# Fitting a minibinder to a RiboL-PSP-HEPN domain protein

Let's begin with the surface that the binder covers. It belongs to a RiboL-PSP-HEPN domain-containing protein from Pseudomonadota, and it is built from several helical segments and their adjoining loops. Lysines and arginines are plentiful here, mixed with acidic, polar and nonpolar side chains.

Here is the target sequence: MPATALSHFQQDIQRAKELKLHADSLGNSVLRDDVYRSSWMMAVGALDAYFCDAFADVLSKILNAKNKDDSVKLTDKIKSLKLPISSLLQFGSSNTSWKWRNAARELIEKDNVLSLKKVKDLFNHIMDDHNKILSKDMMENWLLNKSAKHRLMGISATEYRRLSQGDKNKKKKAMQDKLGSRYEKIIQRRHDCIHNCDRPKVSPQPISDIELEKVLEDVEFLVLSLNQHIDRNLRRHLISMGCSRTLVRRVNA

And here is our starting minibinder, 88 residues long: MSLAERDYDALYRKFLDLYARRGPGSDKDFYDIVFLVIYSPKGSEDQKFDLLSEMFGRIGDPALRRFFLRSISWLDPKLYERVVRRFR

Predicted starting complex, target first:
């Protein structure tokens, strides 16, 4: 069976973890730090590839459903999706998923740097309006139901439950911003490594095993949590567009 | 005592020990302390500010003061601005 976006990510993030494990065995040196930097760059690359693969997989399923049953009604958001012609000009003419992966890569970057804002915008063309990714409601759900990553949100579930409803509404925005800021910094670190040898200011930025361990955990948390959200909501979204339960099973197989 | 207060008390004691025994090559230990405070899952923004401010206020060595602030700046620029403002 073809590998899924999640299974590709799991293979890729494992390679980043193996680089860190190797660096942990080295003595303190610039070389060890550069293997840590390589692990960090691989982790961000795994995140990037996941978004491209996941978008292509979801879009392919939606278009396959429409191809198999012309009564399926694509949403206005899907119909408004603009894909770059450059992704279509690259001729491996046989693999439709490759075209969607290429299109996604161009659409999720700003100035050749992965952008979570652009990822959110892209996926929200193909997600149900009530189940958008990286929304305030998603932040609340993750805080209350996953509880594993309170530091990403800036508040504990216990503290959050005690807030008034008005304060909860304000805190949901703050949680979204805190999570966004964390991943923007993780992503920016790869850019710094590539373009300035990790010396964006006066000297190379510090890097340690403890910091990198948390980066690997945070990247993995984001992908696993987003993948679960997408899986849960894709079946319902296909049904809302007019797919029969039999068609949904066929395109998700 | 809250779980955040317990963890931060432990981090503060670790900071004091590291500061007392500091020498060449200690910079990564202080970077790790700043990282652990900032990315602690249990502390509020104000608790992180208070703890980093107390740590910074105890550092006399000019080079270490600059490195400590630079570490905060790399990890959380908004928190960096709060700490710098308090000590101006």
């Amino acid at each position: 069976m073809p590998a899924t976006a999640l299974s590709h990510f799991q293979q890729d993030i494992q390679r980043a973890k193996e680089l860190k494990l190797h660096a942990d065995s080295l003595g303190n040196s610039v070389l060890r730090d550069d293997v840590y930097r390589s692990s960090w760059m691989m982790a961000v690359g795994a995140l990037d590839a996941y978004f491209c693969d996941a978008f292509a997989d979801v879009l392919s399923k939606i278009l396959n459903a429409k191809n198999k049953d012309d009564s399926v009604k694509l949403t206005d958001k899907i119909k408004s999706l603009k894909l770059p012609i450059s992704s279509l000009l690259q001729f491996g003419s046989s693999n439709t998923s490759w075209k969607w992966r290429n299109a996604a890569r161009e659409l999720i970057e700003k100035d050749n740097v992965l952008s979570l804002k652009k990822v959110k915008d892209l996926f929200n063309h193909i997600m149900d309006d009530h189940n958008k990714i990286l929304s305030k409601d998603m932040m609340e759900n993750w805080l209350l139901n996953k509880s594993a990553k309170h530091r990403l949100m800036g508040i504990s579930a216990t503290e959050y439950r005690r807030l008034s409803q008005g304060d909860k509404n304000k805190k949901k925005k703050a949680m979204q911003d805190k999570l966004g800021s964390r991943y923007e910094k993780i992503i920016q670190r790869r850019h710094d490594c590539i373009h300035n040898c990790d010396r964006p200011k006066v000297s190379p930025q510090p890097i340690s095993d403890i910091e990198l361990e948390k980066v690997l955990e945070d990247v993995e948390f984001l992908v696993l949590s987003l993948n679960q959200h997408i899986d849960r909501n894709l079946r319902r979204h296909l049904i809302s567009m007019g797919c029969s339960r039999t068609l949904v099973r066929r395109v998700n197989a | 005592m809250s779980l955040a207060e317990r963890d931060y008390d432990a981090l503060y004691r670790k900071f004091l020990d590291l500061y007392a025994r500091r020498g060449p090559g200690s910079d990564k230990d202080f970077y790790d302390i700043v990282f652990l405070v900032i990315y602690s899952p249990k502390g509020s923004e104000d608790q992180k500010f208070d703890l980093l401010s107390e740590m910074f206020g105890r550092i006399g060595d000019p080079a270490l003061r600059r490195f400590f602030l630079r570490s905060i700046s790399w990890l959380d620029p908004k928190l960096y601005e709060r700490v710098v403002r308090r000590f101006r």

Every structure and binding effect I describe is computed, and none is measured.

In the starting model, the binder's second helix lies against the target, presenting Lys28, Tyr31, Asp32, Phe35 and Tyr39. The loop after it also makes contact, as does the fourth helix. Each design makes one or more swaps in the best sequence so far, which I call the parent sequence, and is compared with it.

## Design 1: K28W, P41S and S73W

We start with K28W, P41S and S73W together. The binder's Lys28 forms a salt bridge with target Asp33 and a hydrogen bond to the Ile207 backbone, although it sits near the like charge of Arg32. Binder Pro41, in the loop, rests against target His150 and Arg151, while binder Ser73, in the fourth helix, grazes target Lys201.

This design comes out behind in the prediction, so the parent sequence stays. The model cannot place it reliably on the target. Losing the lysine's polar contacts may contribute, but we cannot separate the three swaps.

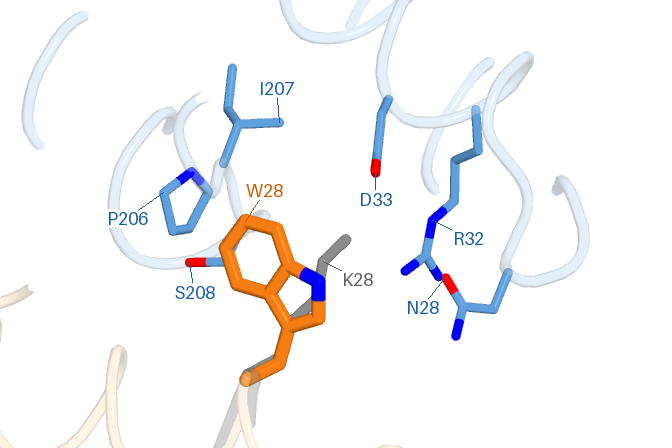
K28W is overlaid on the parent pose near target Arg32, Asp33 and Ile207, with the old side chain gray, the new one orange and target residues blue. The close-ups each come from a single predicted structure, whose polar contacts are dashed; the text counts only contacts that most of the models share.

## Design 2: S40N

Next is S40N, in the loop just after the second helix. The binder's Ser40 has no lasting contact with the target.

The prediction puts this design ahead, and Asn40 enters the parent sequence. The asparagine makes no lasting contact either, so the contacts don't explain the gain. An effect on the loop's shape is one possibility.

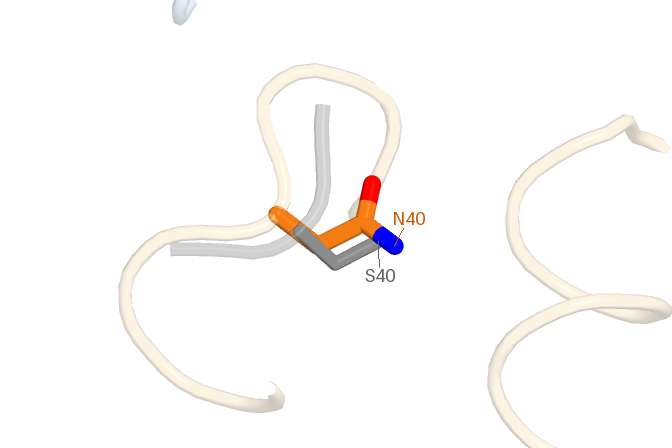
S40N is shown with no target residue near enough to draw.

## Design 3: P41E

P41E puts a negative charge next door. In the current model, binder Pro41 lies against target Ala148, Lys149 and Arg151, and its backbone hydrogen-bonds to that of Gly154.

The two sequences come out about level, and we keep proline. The glutamate forms a salt bridge with target Arg151, leans on Lys149 and His150, and hydrogen-bonds to the His150 backbone. Binder Lys48 also ceases to sit near the like charge of target Lys178. Presumably these gains only offset what proline provides.

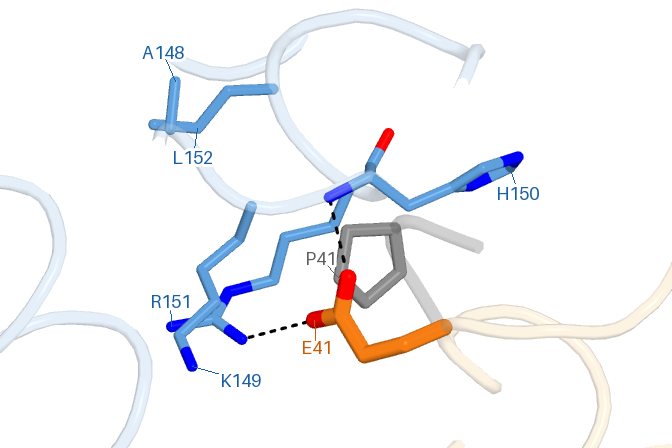
P41E appears beside target Lys149, His150 and Arg151.

## Design 4: Y31I, K42S and D76Q

Now consider Y31I, K42S and D76Q. The binder's Tyr31 sits against target Pro206 and Glu211 and hydrogen-bonds to that glutamate. Its loop residues Lys42 and Asp76 only brush target Gly154 and Lys185, respectively.

Here the design falls far behind in the prediction and is set aside. There is no dependable model of its complex. I suspect Y31I, since isoleucine has neither the ring nor the hydroxyl, but that swap is not tested alone.

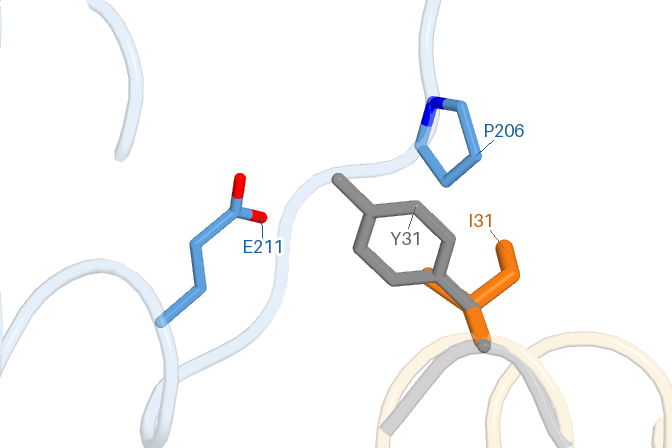
Y31I is overlaid on the parent pose beside target Pro206 and Glu211.

## Design 5: K42T

K42T trades a long, charged side chain for a short, neutral one. Binder Lys42, remember, just reaches target Gly154.

The predicted result is essentially a tie, so lysine stays. Threonine lightly touches target Gly154 and Ile155. With either residue so loosely engaged, this side chain probably matters little in the present arrangement.

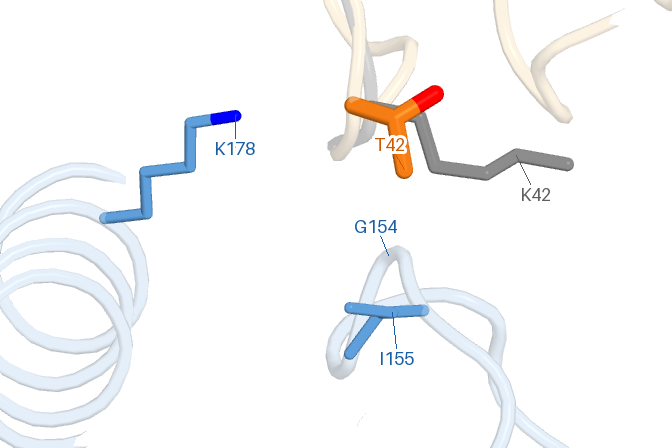
K42T is shown near target Gly154, Ile155 and Lys178, with the old binder overlaid on the new pose.

## Design 6: L36Y, K42R and L75F

L36Y, K42R and L75F each add bulk. Binder Leu36, in the second helix, meets target Ile210. Binder Lys42 skims target Gly154, and binder Leu75, in the fourth helix, has only glancing contact with target Lys185 and Glu211.

The combination lands behind in the prediction, and none of it is kept. Its position on the target is uncertain. Aromatic rings may fit poorly where the leucines sit, though no single swap can take the blame.

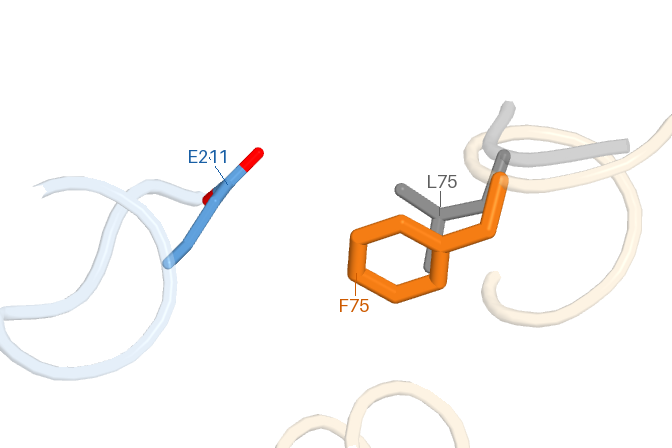
L75F is drawn with target Glu211.

## Design 7: Y31R, Y39D and E45W

Y31R, Y39D and E45W each change a charge. Binder Tyr31 engages target Pro206 and Glu211, and binder Tyr39 lies along target Arg182. From the third helix, binder Glu45 forms a salt bridge with target Lys178.

The prediction leaves this design far behind, and the parent sequence stands. No trustworthy placement emerges. Arginine near a glutamate and aspartate near an arginine sound attractive, but perhaps they cannot replace aromatic packing. Removing the salt bridge could matter too.

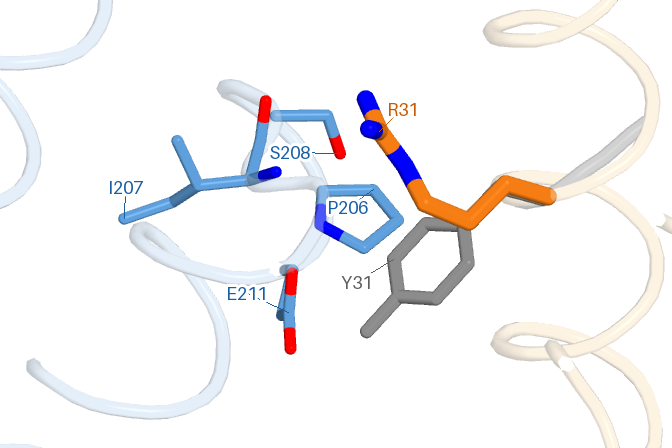
Y31R is overlaid on the parent pose near target Pro206, Ser208 and Glu211.

## Design 8: F35W

With F35W we enlarge a ring in the second helix. Binder Phe35 nestles among target Ile210, Glu211 and Lys214.

Tryptophan comes out far behind in the prediction, so phenylalanine remains. The model finds no convincing way to seat this design. A reasonable inference is that the space between those target side chains cannot take the larger ring system.

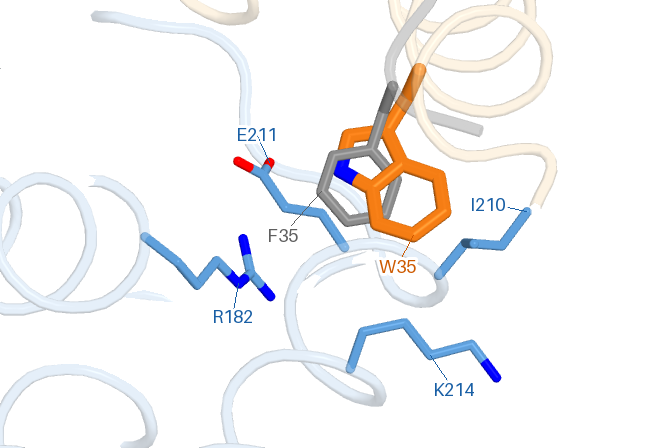
F35W is shown among target Arg182, Ile210, Glu211 and Lys214.

## Design 9: Y39W

Y39W enlarges the ring one helical turn along, where binder Tyr39 rests on target Arg182.

This design moves ahead in the prediction, and Trp39 joins Asn40 in the parent sequence. The tryptophan lies against target Lys214 and hydrogen-bonds to Asp218, while binder Glu45 loses its salt bridge to target Lys178. An indole offers both a broad face and a hydrogen-bond donor, which seem to outweigh that loss.

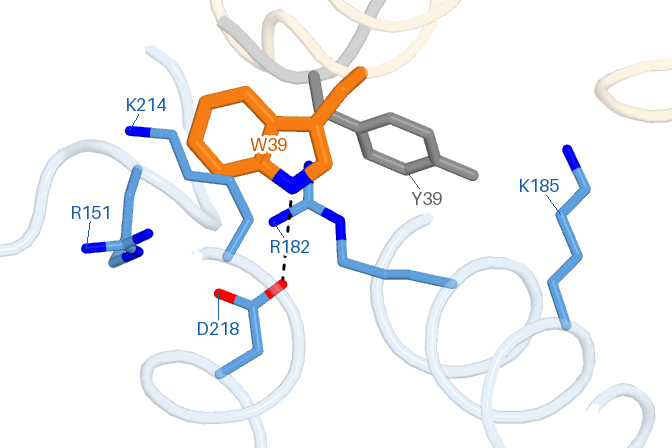
Y39W appears with target Arg182, Lys214 and Asp218.

## Design 10: P41W

Back in the loop, we have P41W. Binder Pro41 now touches target Arg151 and Leu152, and its backbone hydrogen-bonds to Lys178.

In the prediction, the design trails far behind, and we leave the parent sequence unchanged. Trp41 finds no stable contact. Binder Tyr31 picks up target Ser208, but binder Leu36 loses target Ile210, and binder Trp39 loses target Lys214 and Asp218. In this sequence, the swap apparently unsettles the neighboring helix's fit.

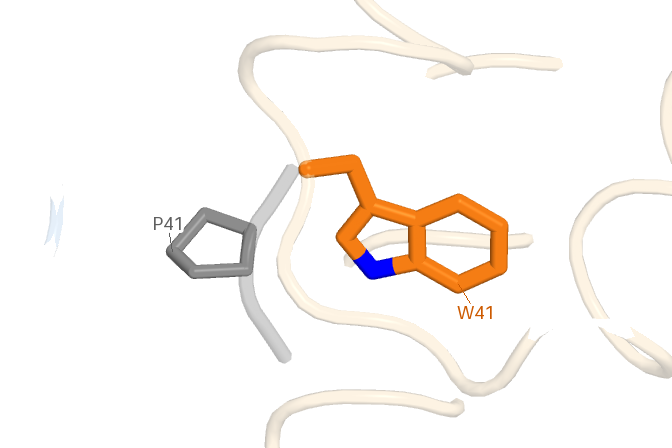
P41W is shown with the old binder overlaid on the new pose and no target residue within drawing range.

## Design 11: G43M

G43M adds a side chain to the same loop, where binder Gly43 makes only faint contact with target Lys178.

Far behind is where the prediction puts it, so glycine stays. We get no reliable bound structure. Glycine allows backbone shapes that other residues resist, and the loop, with its present neighbors, may depend on that freedom.

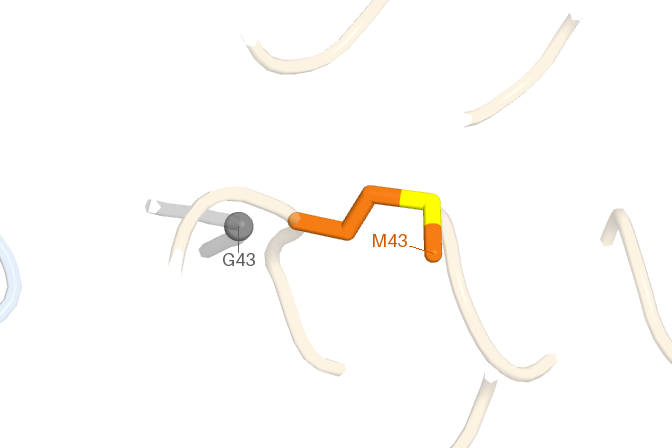
G43M is shown with no target residue close enough to include.

## Design 12: D32Y

What about D32Y? Binder Asp32 hydrogen-bonds to target Ser208 and touches Ile210, but sits near the like charge of Asp209.

The design comes out far behind in the prediction and is dropped. Its placement is unresolved. Tyrosine would remove the charge repulsion, but I infer that a short hydrogen-bonding side chain suits this spot better than a bulky ring.

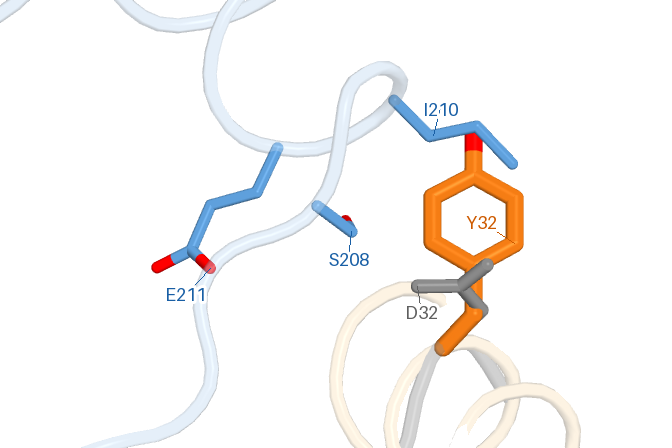
D32Y is overlaid on the parent pose beside target Ser208, Ile210 and Glu211.

## Design 13: F35A

F35A cuts binder Phe35 down to a methyl group, removing the ring that meets target Ile210, Glu211 and Lys214.

Alanine ends up far behind in the prediction, and we keep phenylalanine. The model again cannot settle on a complex. Taken with F35W, this suggests a size preference: alanine probably fills too little space, and tryptophan needs too much.

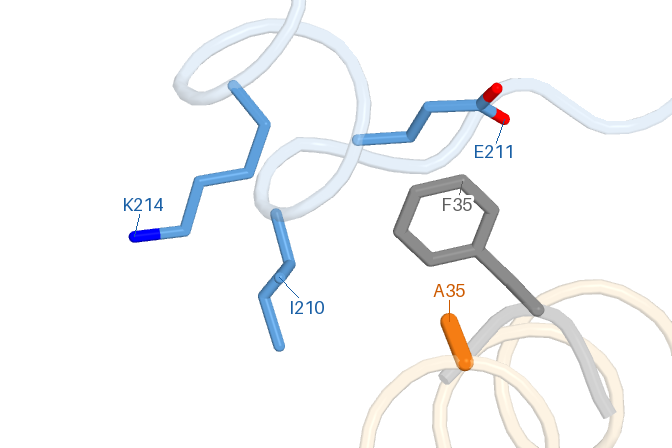
F35A is drawn with target Ile210, Glu211 and Lys214.

## Design 14: P41W, G43M and L75I

Now P41W, G43M and L75I arrive together. Binder Pro41 contacts target Arg151 and Leu152, with a backbone hydrogen bond to Lys178, which binder Gly43 also grazes. The backbone of binder Leu75 hydrogen-bonds to target Lys185.

This design comes out far ahead in the prediction, and all three swaps enter the parent sequence. Trp41 settles against target Leu152, Lys178, Leu179 and Arg182, and the backbones of binder Trp41 and Met43 both hydrogen-bond to target Lys178. Binder Ile75 only brushes target Lys185 and Gln205. Elsewhere, binder Lys28 regains its bonds to target Asp33 and Ile207, and binder Tyr31 adds a hydrogen bond to target Gln205, while binder Asp32 and Phe35 lose their packing against target Ile210.

Recall that P41W and G43M each fall far behind alone. Together they may allow a loop shape that neither supports separately, but L75I could be essential as well, so the credit belongs to the set.

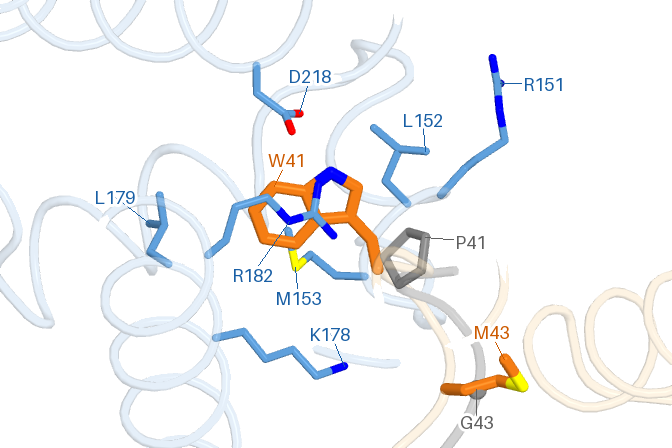
P41W and G43M are shown with target Leu152, Lys178, Leu179 and Arg182.

## Design 15: Y31W

Y31W returns us to the second helix. Binder Tyr31 now lies against target Gln205, Pro206 and Glu211, hydrogen-bonding to the glutamine, the glutamate and the proline's backbone.

The prediction places this design far behind, so tyrosine stays. Tryptophan keeps the packing against target Pro206 and the hydrogen bond to Glu211 but loses the rest, while binder Trp74 gains contact with target Lys201. Tyrosine's shape and hydroxyl seem better matched to this polar network.

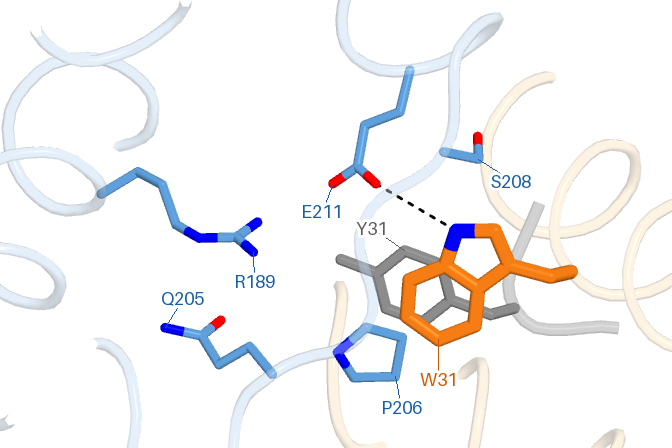
Y31W appears with target Gln205, Pro206, Ser208 and Glu211.

## What this target wants from a binder

The best of the series is design 14, far ahead of the start in the prediction and with a confidently modelled interface. It carries Y39W, S40N, P41W, G43M and L75I.

Here is its sequence: MSLAERDYDALYRKFLDLYARRGPGSDKDFYDIVFLVIWNWKMSEDQKFDLLSEMFGRIGDPALRRFFLRSISWIDPKLYERVVRRFR

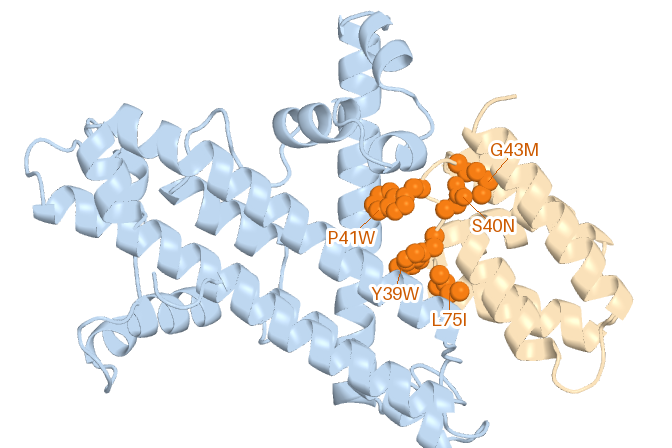
The whole final complex shows the target in pale blue and the binder in pale orange, with side chains that differ from the start as orange spheres.

So what do the predictions favor? Along the binder's second helix, they favor a particular ring at each site: Tyr31 for target Gln205, Pro206 and Glu211, and Phe35 for target Glu211 and Lys214. Binder Trp39, in this complex, lies against target Arg182, Lys185 and Ile186 and hydrogen-bonds to Asp218. Binder Lys28 and Asp32 supply polar contacts, while binder Leu36, Phe67 and Trp74 add nonpolar packing.

In the binder's loop, they favor Asn40, and a Trp41 that reaches target Leu152 and Leu179 while the backbone holds Lys178. That tryptophan is favored only in the company of binder Met43 and Ile75.

The predictions argue against shrinking or enlarging the binder's Phe35, replacing its Tyr31, putting a bulky ring at position 32, or taking either P41W or G43M on its own.